The binder covers one face of the β-sheet, and the loops beside it, in the ubiquitin-like domain of Ubiquitin domain-containing protein 2 from Danio rerio. This surface mixes hydrophobic side chains with charged and polar ones.

Target sequence: CQLRLRLSTGRDLRLAVRTSDSVQQMKRRLQTQEGVAATSQRWFFSGRPLTDKMKLEELKISRDYVVQVIVSQPPT

Starting antibody Fv: VH: QVQLVQSGAEVKKPGASVKVSCKASGYTFKYSVINWMRQAPGQGLEWMGWIMVVFRDATYADKFQGRVTFTLDTSISTAYMELSRLRSDDTAVYYCARDSPETTDSSAFDIWGQGTLVTVSS VL: DVVMTQSPLSLPVTLGQPASISCRSSQSFDGSDGSIYLHWYLQKPGQSPQLLIYEVSNRFSGVPDRFSGSGSGTDFTLKISRVEAEDVGVYYCMQSSHWPPTFGQGTKLEIK

Here is the predicted structure of the unmutated complex.
């Protein structure tokens, strides 16, 4: 499925993920797509942090909601 | 140097509101998450909520929902906490703290403000 | 909410001797990707808290190596190998693995 992301860099994008993905796996997909190290990513939904072991299917994020990502070191 | 500097002590009556400021310096405020905690006299620390500066999104602990508001003035790198309808048991030192940019997604607080004593008495 | 229980609540220690502080959570933090979001803070008298240890065992920048953290599951420990006068204050554990973040009730370390 497609997950909507809003990055602290100012970019809005969609990320292809599986419902069985953990947040850690989704961070790695974002790293591959955008060049942002997974370890520099902090993910939030509805203002609450998403930790690496949480799975997308457990988060009940509908496709209309946006996950916010703070990137502490932008790619260079 | 990286620091958070808070506004001075306040004395308030029950039913009033208080607004505490937290000014950041020495780092890029835009990417920070600012947390608010309080510590009643002789007691431990209690998390009140946070605000993600870049997104201007605040999240409040359930206990404070409806009474607390977090706002920002990014032009002066300052976060604010306003607590309304004060009661005597709101007497506490209030702290701001940032999430460390050097930790993973763990929300460790590496820099704290000096604290602001708010006393609520009749 | 996850309850963090510290012991002892009061810890008188002779200068130069080791000290150990325990923190127990009401829920296990196992099953993460190897990161357990359990942190330790020191609040010296008259000061705001300062970060000592993050993610169980990592010393924050500038923290002396006499401080160490360990633990897993529900049981976590902060150790000071040789207590110095500047170590006086209240020690708090905090978890951020389960929303919302919660603190232990504190352990007051004093020189006797």
């Amino acid at each position: 499925c497609q997950l909507r992301l809003r990055l602290s860099t100012g970019r809005d994008l969609r990320l292809a993920v599986r419902t069985s993905d953990s947040v850690q796996q989704m961070k790695r997909r974002l790293q591959t797509q955008e060049g942002v190290a997974a370890t520099s990513q902090r993910w939030f939904f509805s203002g609450r942090p998403l930790t690496d072991k949480m799975k997308l299917e457990e988060l009940k994020i509908s496709r209309d909601y946006v996950v916010q990502v703070i990137v502490s070191q932008p790619p260079t | 140097q990286v620091q958070l500097v808070q506004s001075g002590a306040e004395v308030k009556k029950p039913g009033a509101s208080v607004k505490v400021s937290c000014k950041a310096s020495g780092y890029t405020f835009k990417y920070s998450v600012i947390n608010w905690m309080r510590q009643a006299p002789g007691q431990g620390l209690e998390w009140m909520g946070w605000i993600m500066v870049v997104f201007r999104d605040a999240t409040y602990a359930d206990k404070f929902q409806g009474r607390v508001t977090f706002t920002l003035d990014t032009s002066i790198s300052t976060a604010y906490m306003e607590l309304s309808r004060l009661r005597s048991d709101d007497t506490a030192v209030y702290y701001c703290a940032r999430d460390s940019p050097e930790t993973t997604d763990s929300s460790a607080f590496d820099i704290w403000g000096q604290g602001t004593l708010v006393t609520v008495s009749s | 909410d996850v309850v963090m229980t510290q012991s002892p609540l009061s810890l008188p220690v002779t200068l130069g001797q080791p000290a150990s502080i325990s923190c127990r959570s009401s829920q296990s933090f196992d099953g993460s990707d190897g990161s357990i979001y359990l942190h330790w803070y020191l609040q010296k008298p008259g000061q705001s808290p300062q970060l000592l240890i993050y993610e169980v065992s990592n010393r924050f920048s500038g923290v002396p190596d006499r401080f160490s953290g360990s633990g897993s599951g529900t049981d976590f420990t902060l150790k000071i190998s040789r207590v110095e006068a500047e170590d006086v204050g209240v020690y708090y554990c905090m978890q951020s693995s389960h929303w919302p973040p919660t603190f232990g009730q504190g352990t007051k370390l004093e020189i006797k």

All structures and binding effects here are computed, and none has been checked by experiment. H: and L: mark the binder's heavy and light chains, target residues have no prefix, and each chain is numbered sequentially. Every design is made from the baseline, the best design so far, and compared with it.

What does H:T28->N in CDR-H1 do?

Prediction: The modelled interaction is essentially unchanged, and the starting design remains the baseline. Neither threonine nor asparagine makes lasting contact with the target, which probably explains the indifference.

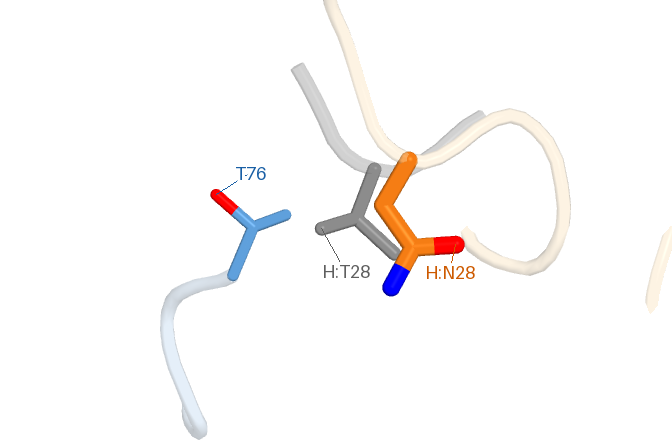
H:T28->N is shown with T76, with the old side chain in gray, the new one in orange and the target residue in blue. Dashes in these pictures mark polar contacts in a single prediction; the text counts only contacts that most of the models share.

What happens with H:E102->Y in CDR-H3 and L:S35->D in CDR-L1?

Prediction: The modelled interaction gets stronger, and both changes enter the baseline. L:S35 has no stable contact, whereas L:D35 rests against K53 and hydrogen-bonds to the backbone of D52 and K53. A carboxylate is a good acceptor for backbone amides, which may outweigh the nearby negative charge of D52. Neither residue at H:102 engages the target steadily here, so the contacts point to the light chain, though neither change is tested alone.

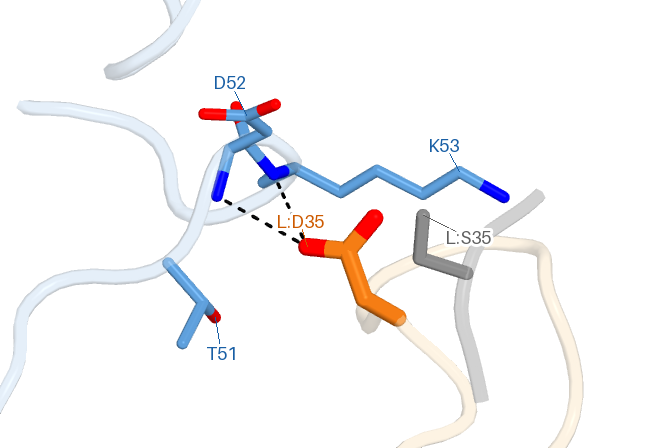
L:S35->D is shown with T51, D52 and K53, with the old binder laid onto the new pose.

How does the design with H:D99->E and H:P101->I in CDR-H3 fare?

Prediction: It is far inferior by the score and is dropped. In the baseline, H:D99 forms a salt bridge with R42, and H:P101 grazes S72. Glutamate keeps the charge but lengthens the side chain, while losing proline frees the backbone. Either could disturb the loop, but the variant cannot be placed reliably on the target.

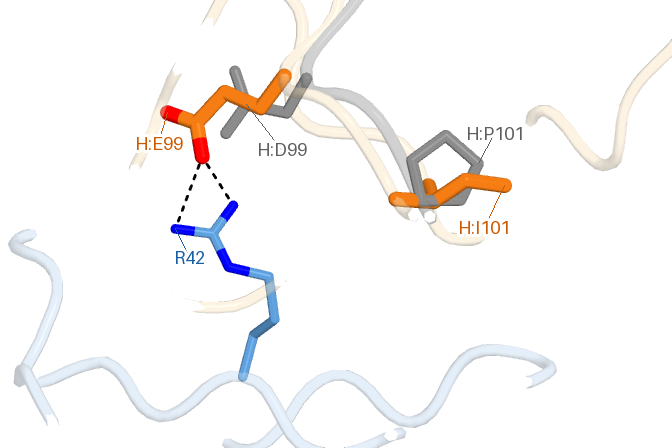
H:D99->E and H:P101->I are shown with R42.

What about H:D99->Q with H:D105->W, in the same loop?

Prediction: The design is about level by the score, so the baseline stays. The salt bridges from H:D99 to R42 and from H:D105 to K27 both disappear. The glutamine only brushes R42, F44 and P49, and the tryptophan finds no steady partner. Elsewhere, H:M52 loses I70, while H:Y31 gains contact with I70 and S72 and a backbone hydrogen bond to R42. These gains, and the removal of a negative charge near D52, may offset the losses.

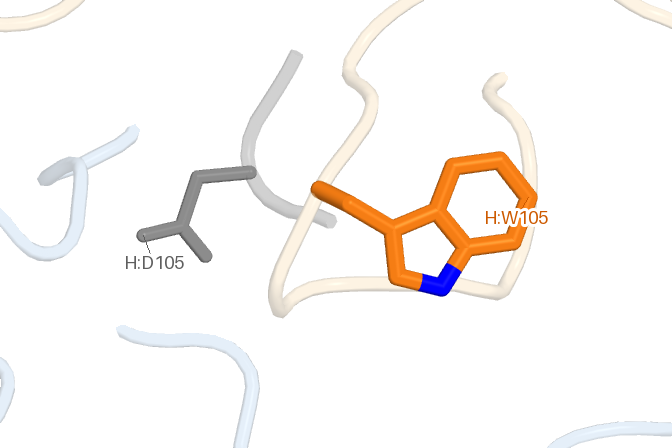
H:D105->W is shown with the old binder laid onto the new pose and no target residue near enough to draw.

What follows from H:V54->I in CDR-H2 together with H:D99->S?

Prediction: The modelled interaction gets weaker, and neither change is kept. H:V54 lies against S8, where isoleucine adds bulk, and serine cannot reproduce the salt bridge from H:D99 to R42. The variant's binding position is uncertain. Since the previous design tolerates losing that bridge, charge alone is a doubtful explanation.

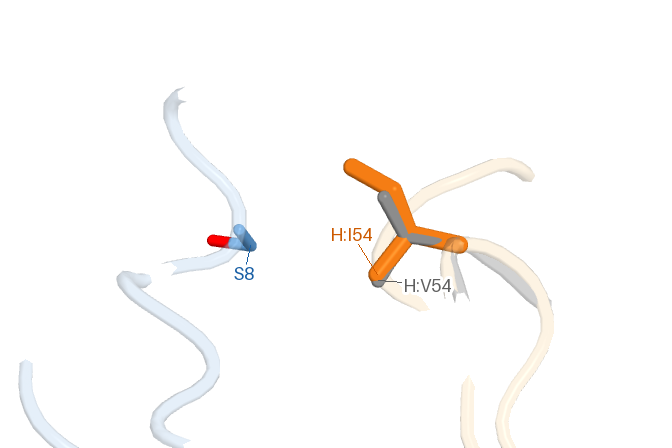
H:V54->I is shown beside S8.

How do H:M52->W and H:F55->Y in CDR-H2 affect the design?

Prediction: The modelled interaction becomes much weaker, so the baseline holds. H:M52 sits against the hydrophobic F44 and I70, while H:F55 spans R6, L7, S8, Q68 and V69. A rigid indole or an added hydroxyl might fit these sites poorly, but no dependable arrangement of the complex emerges to show which.

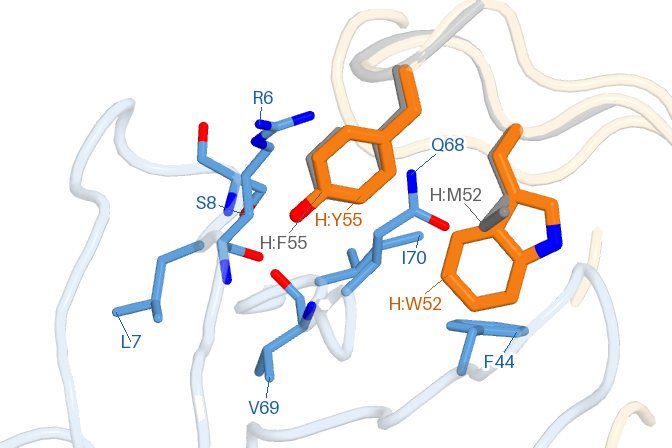
H:M52->W and H:F55->Y are laid onto the earlier design's pose, with R6, L7, S8, F44, Q68, V69 and I70.

What if CDR-H2 carries H:W50->Q and H:F55->Q?

Prediction: By the score this design is far inferior, and it is set aside. H:W50 lies against F44 and P49 and hydrogen-bonds to the G47 backbone. Replacing both it and H:F55 with flexible, polar glutamines probably sacrifices much nonpolar contact, although the variant's own contacts cannot be established.

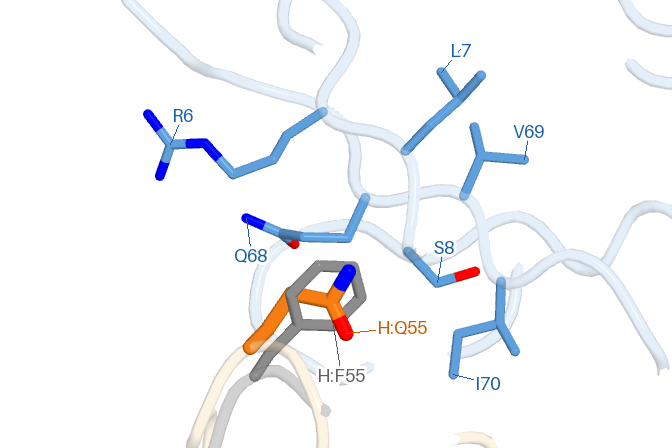
H:F55->Q is shown among R6, L7, S8, Q68, V69 and I70.

What does H:M52->Y do by itself?

Prediction: It makes the modelled interaction much weaker and is not retained. The flexible methionine meets F44 and I70, whereas the tyrosine variant has no trustworthy placement. The site probably lacks room for a large aromatic ring, which would also fit the earlier design containing tryptophan here.

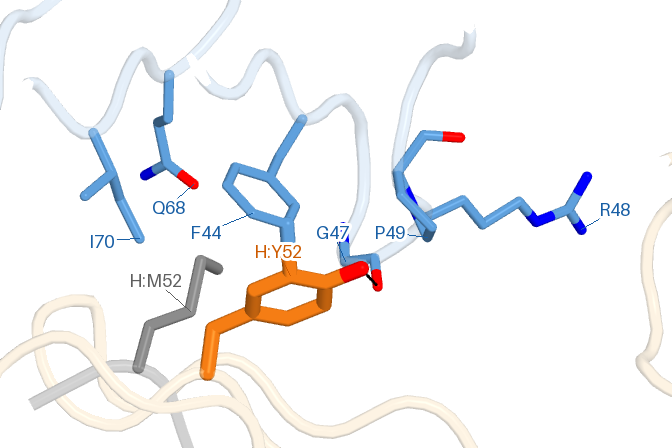
H:M52->Y is shown with F44, G47, R48, P49, Q68 and I70.

And H:F55->W by itself?

Prediction: The design is inferior by the score, and phenylalanine stays. Tryptophan keeps the contacts with R6, L7, S8, Q68 and V69 and adds I70, so lost partners do not explain the result. The larger ring may simply match the shape of this surface less well.

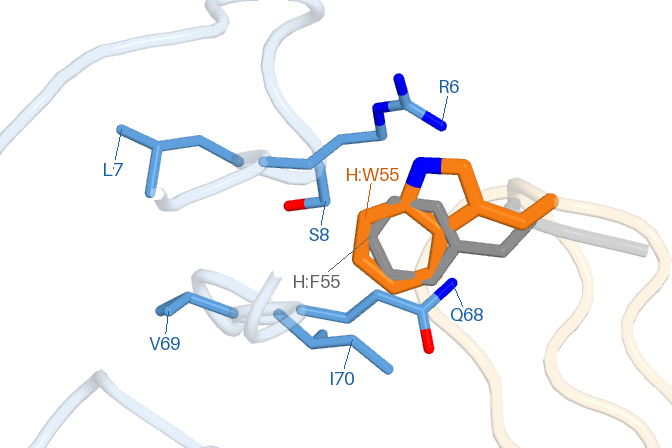
H:F55->W is shown against R6, L7, S8, Q68, V69 and I70.

What comes of L:G34->V in CDR-L1?

Prediction: The modelled interaction gets much stronger, and this design becomes the baseline. Valine, like glycine, only skims K53. Around it, L:D35 gains contact with D52, L:D33 comes near the like-charged E58, and H:D99 loses its close packing with R42. These shifts do not readily explain so large a gain. Valine restricts the backbone more than glycine does, so it may steady the loop carrying L:D35.

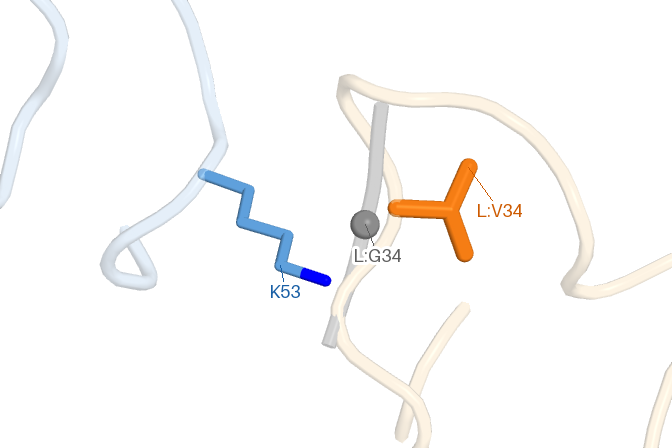
L:G34->V is shown beside K53.

What is the effect of H:Y31->D in CDR-H1 with H:F55->M?

Prediction: The pair is far inferior by the score and is discarded. In this baseline, H:Y31 rests on S8 and I70, while aspartate makes only glancing contact with S8, I70, V71 and S72. H:F55 covers R6 to S8 and Q68 to I70, of which methionine retains just Q68. Both changes remove a broad aromatic surface, and both may contribute.

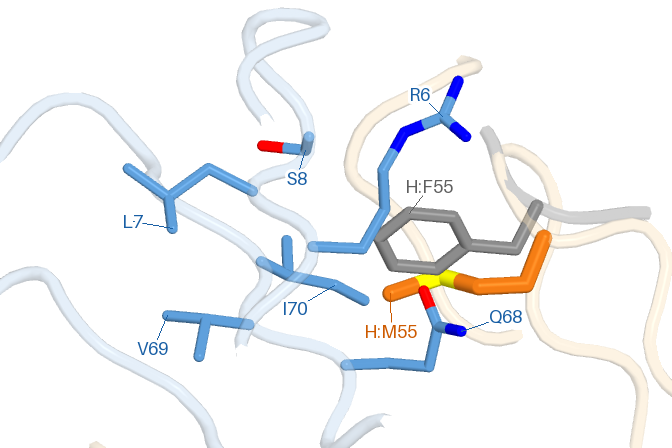
H:F55->M is shown with R6, L7, S8, Q68, V69 and I70.

How do H:M52->I and H:D57->T in CDR-H2 fare together?

Prediction: This design is superior by the score, and both changes are carried forward. Isoleucine keeps F44 and I70 and adds G47. Threonine hydrogen-bonds to Q68, where aspartate only brushes G47 and Q68. Elsewhere, H:Y31 gains S72, H:V33 gains F44 and H:D99 settles against R42 again, while H:F55 loses I70. The compact, branched side chains may let the loop sit more snugly, but their contributions cannot be separated.

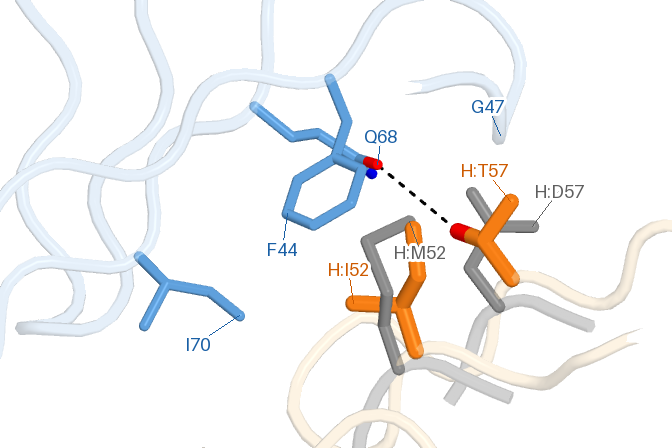
H:M52->I and H:D57->T are shown with F44, G47, Q68 and I70.

What results from H:D105->Q in CDR-H3 and L:D33->N in CDR-L1?

Prediction: The modelled interaction hardly shifts, and the baseline is retained. Glutamine stays against T51 but gives up the K27 salt bridge and a hydrogen bond to the D52 backbone, while removing a like charge near D52. Asparagine replaces the like-charge pairing with E58 by a hydrogen bond. The gains and losses may cancel, or each may be small.

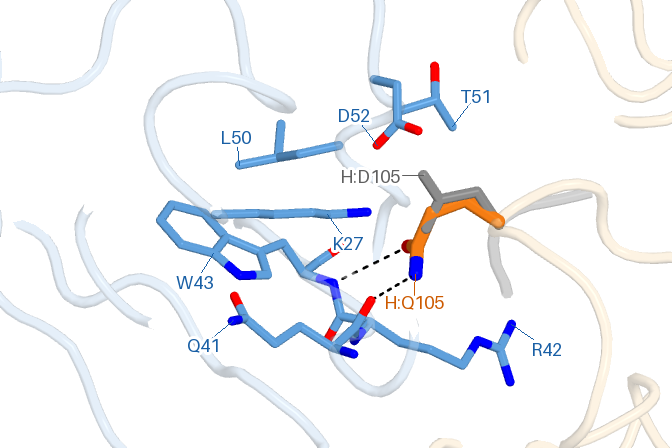
H:D105->Q is shown with surrounding target residues, including K27, R42, T51 and D52.

What if L:D33->N is paired with its neighbour L:S32->P?

Prediction: The design is comparable by the score and is not adopted. Proline, like serine, makes only faint contact with K53. Asparagine again hydrogen-bonds to E58 and now also meets K55. Taken with the previous design, this suggests that the repulsion between L:D33 and E58 costs little.

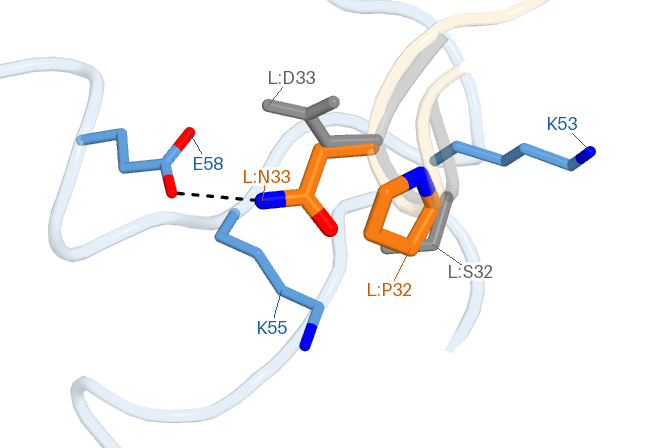
L:S32->P and L:D33->N are shown with K53, K55 and E58.

What do H:T59->N in CDR-H2 and L:W99->D in CDR-L3 bring?

Prediction: A much weaker modelled interaction results, leaving the baseline in place. Asparagine preserves threonine's hydrogen bond to the G47 backbone. L:W99 lies across R48 and P49, but aspartate reaches only R48 and forms no salt bridge with it. H:W50 gains contact with G47 and R48. Losing the ring against P49 is a plausible cause, though that change is not isolated.

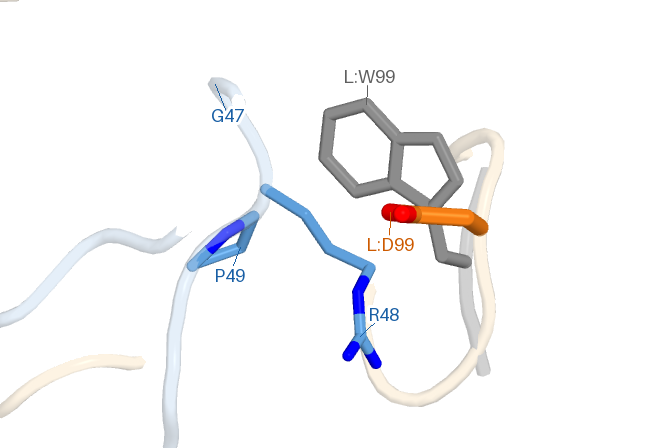
L:W99->D is shown with G47, R48 and P49.

How does H:F55->W fare alongside H:Y102->N?

Prediction: The modelled interaction gets weaker, and both changes are left out. Tryptophan gains I70 but loses R6 and L7, and the hydrogen bond from H:T57 to Q68 disappears. H:Y102 rests on P75 in this baseline, a contact that asparagine lacks. The outcome agrees with H:F55->W alone, although the CDR-H3 change may also matter.

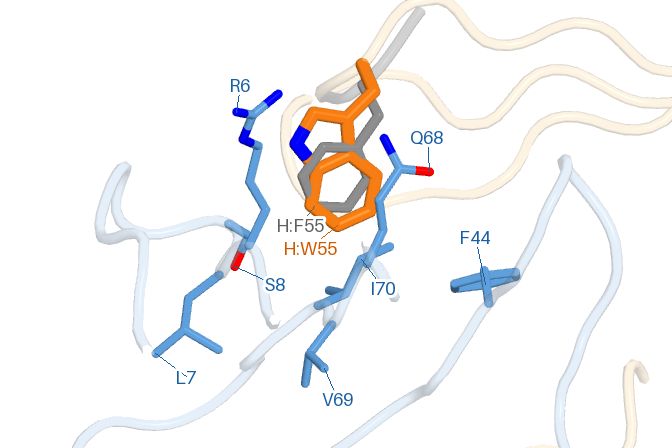
H:F55->W is shown with R6, L7, S8, F44, Q68, V69 and I70.

Which design is best overall?

It combines H:M52->I, H:D57->T, H:E102->Y, L:G34->V and L:S35->D. It is far superior to the start by the score, and its interface is predicted with confidence.

Final sequence: VH: QVQLVQSGAEVKKPGASVKVSCKASGYTFKYSVINWMRQAPGQGLEWMGWIIVVFRTATYADKFQGRVTFTLDTSISTAYMELSRLRSDDTAVYYCARDSPYTTDSSAFDIWGQGTLVTVSS VL: DVVMTQSPLSLPVTLGQPASISCRSSQSFDGSDVDIYLHWYLQKPGQSPQLLIYEVSNRFSGVPDRFSGSGSGTDFTLKISRVEAEDVGVYYCMQSSHWPPTFGQGTKLEIK

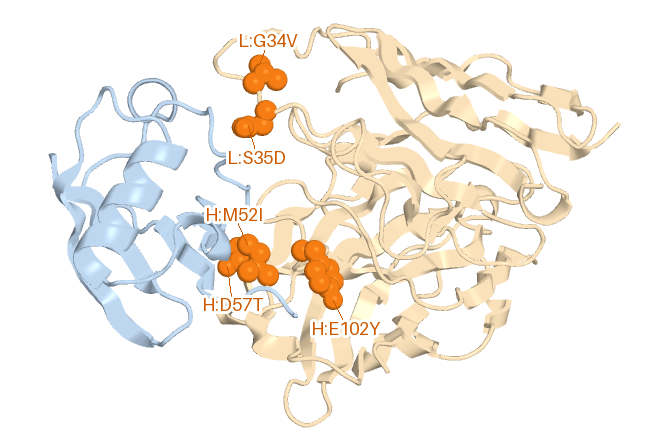
The whole final complex shows the target in pale blue and the binder in pale orange, with side chains that differ from the start as orange spheres.

What does this target want from a binder?

The predictions favor a nonpolar centre of closely matched shape. H:F55 spans R6 to S8, Q68 and V69; H:W50 covers F44 and P49; L:W99 covers R48 and P49; and H:Y31 meets S8, I70 and S72. These positions appear to suit aromatic rings, although only H:55 is tested alone, and there phenylalanine outranks tryptophan. At H:52, an aliphatic side chain such as isoleucine suits F44 and I70.

Around this centre, the favored design places short polar side chains: H:T57 at Q68, H:T59 at the G47 backbone, and L:D35 along T51 to K53. Valine in place of glycine at L:34 gives the clearest single predicted gain despite little direct contact. In CDR-H3, H:Y102 meets P75, while H:D99 and H:D105 pair with R42 and K27, though those salt bridges appear replaceable in some combinations.

The predictions argue against aromatic bulk at H:52, enlarging or removing the ring at H:55, and trading the other central aromatics for smaller polar residues. Designs that remove the like charges near D52 or E58 show no clear predicted benefit.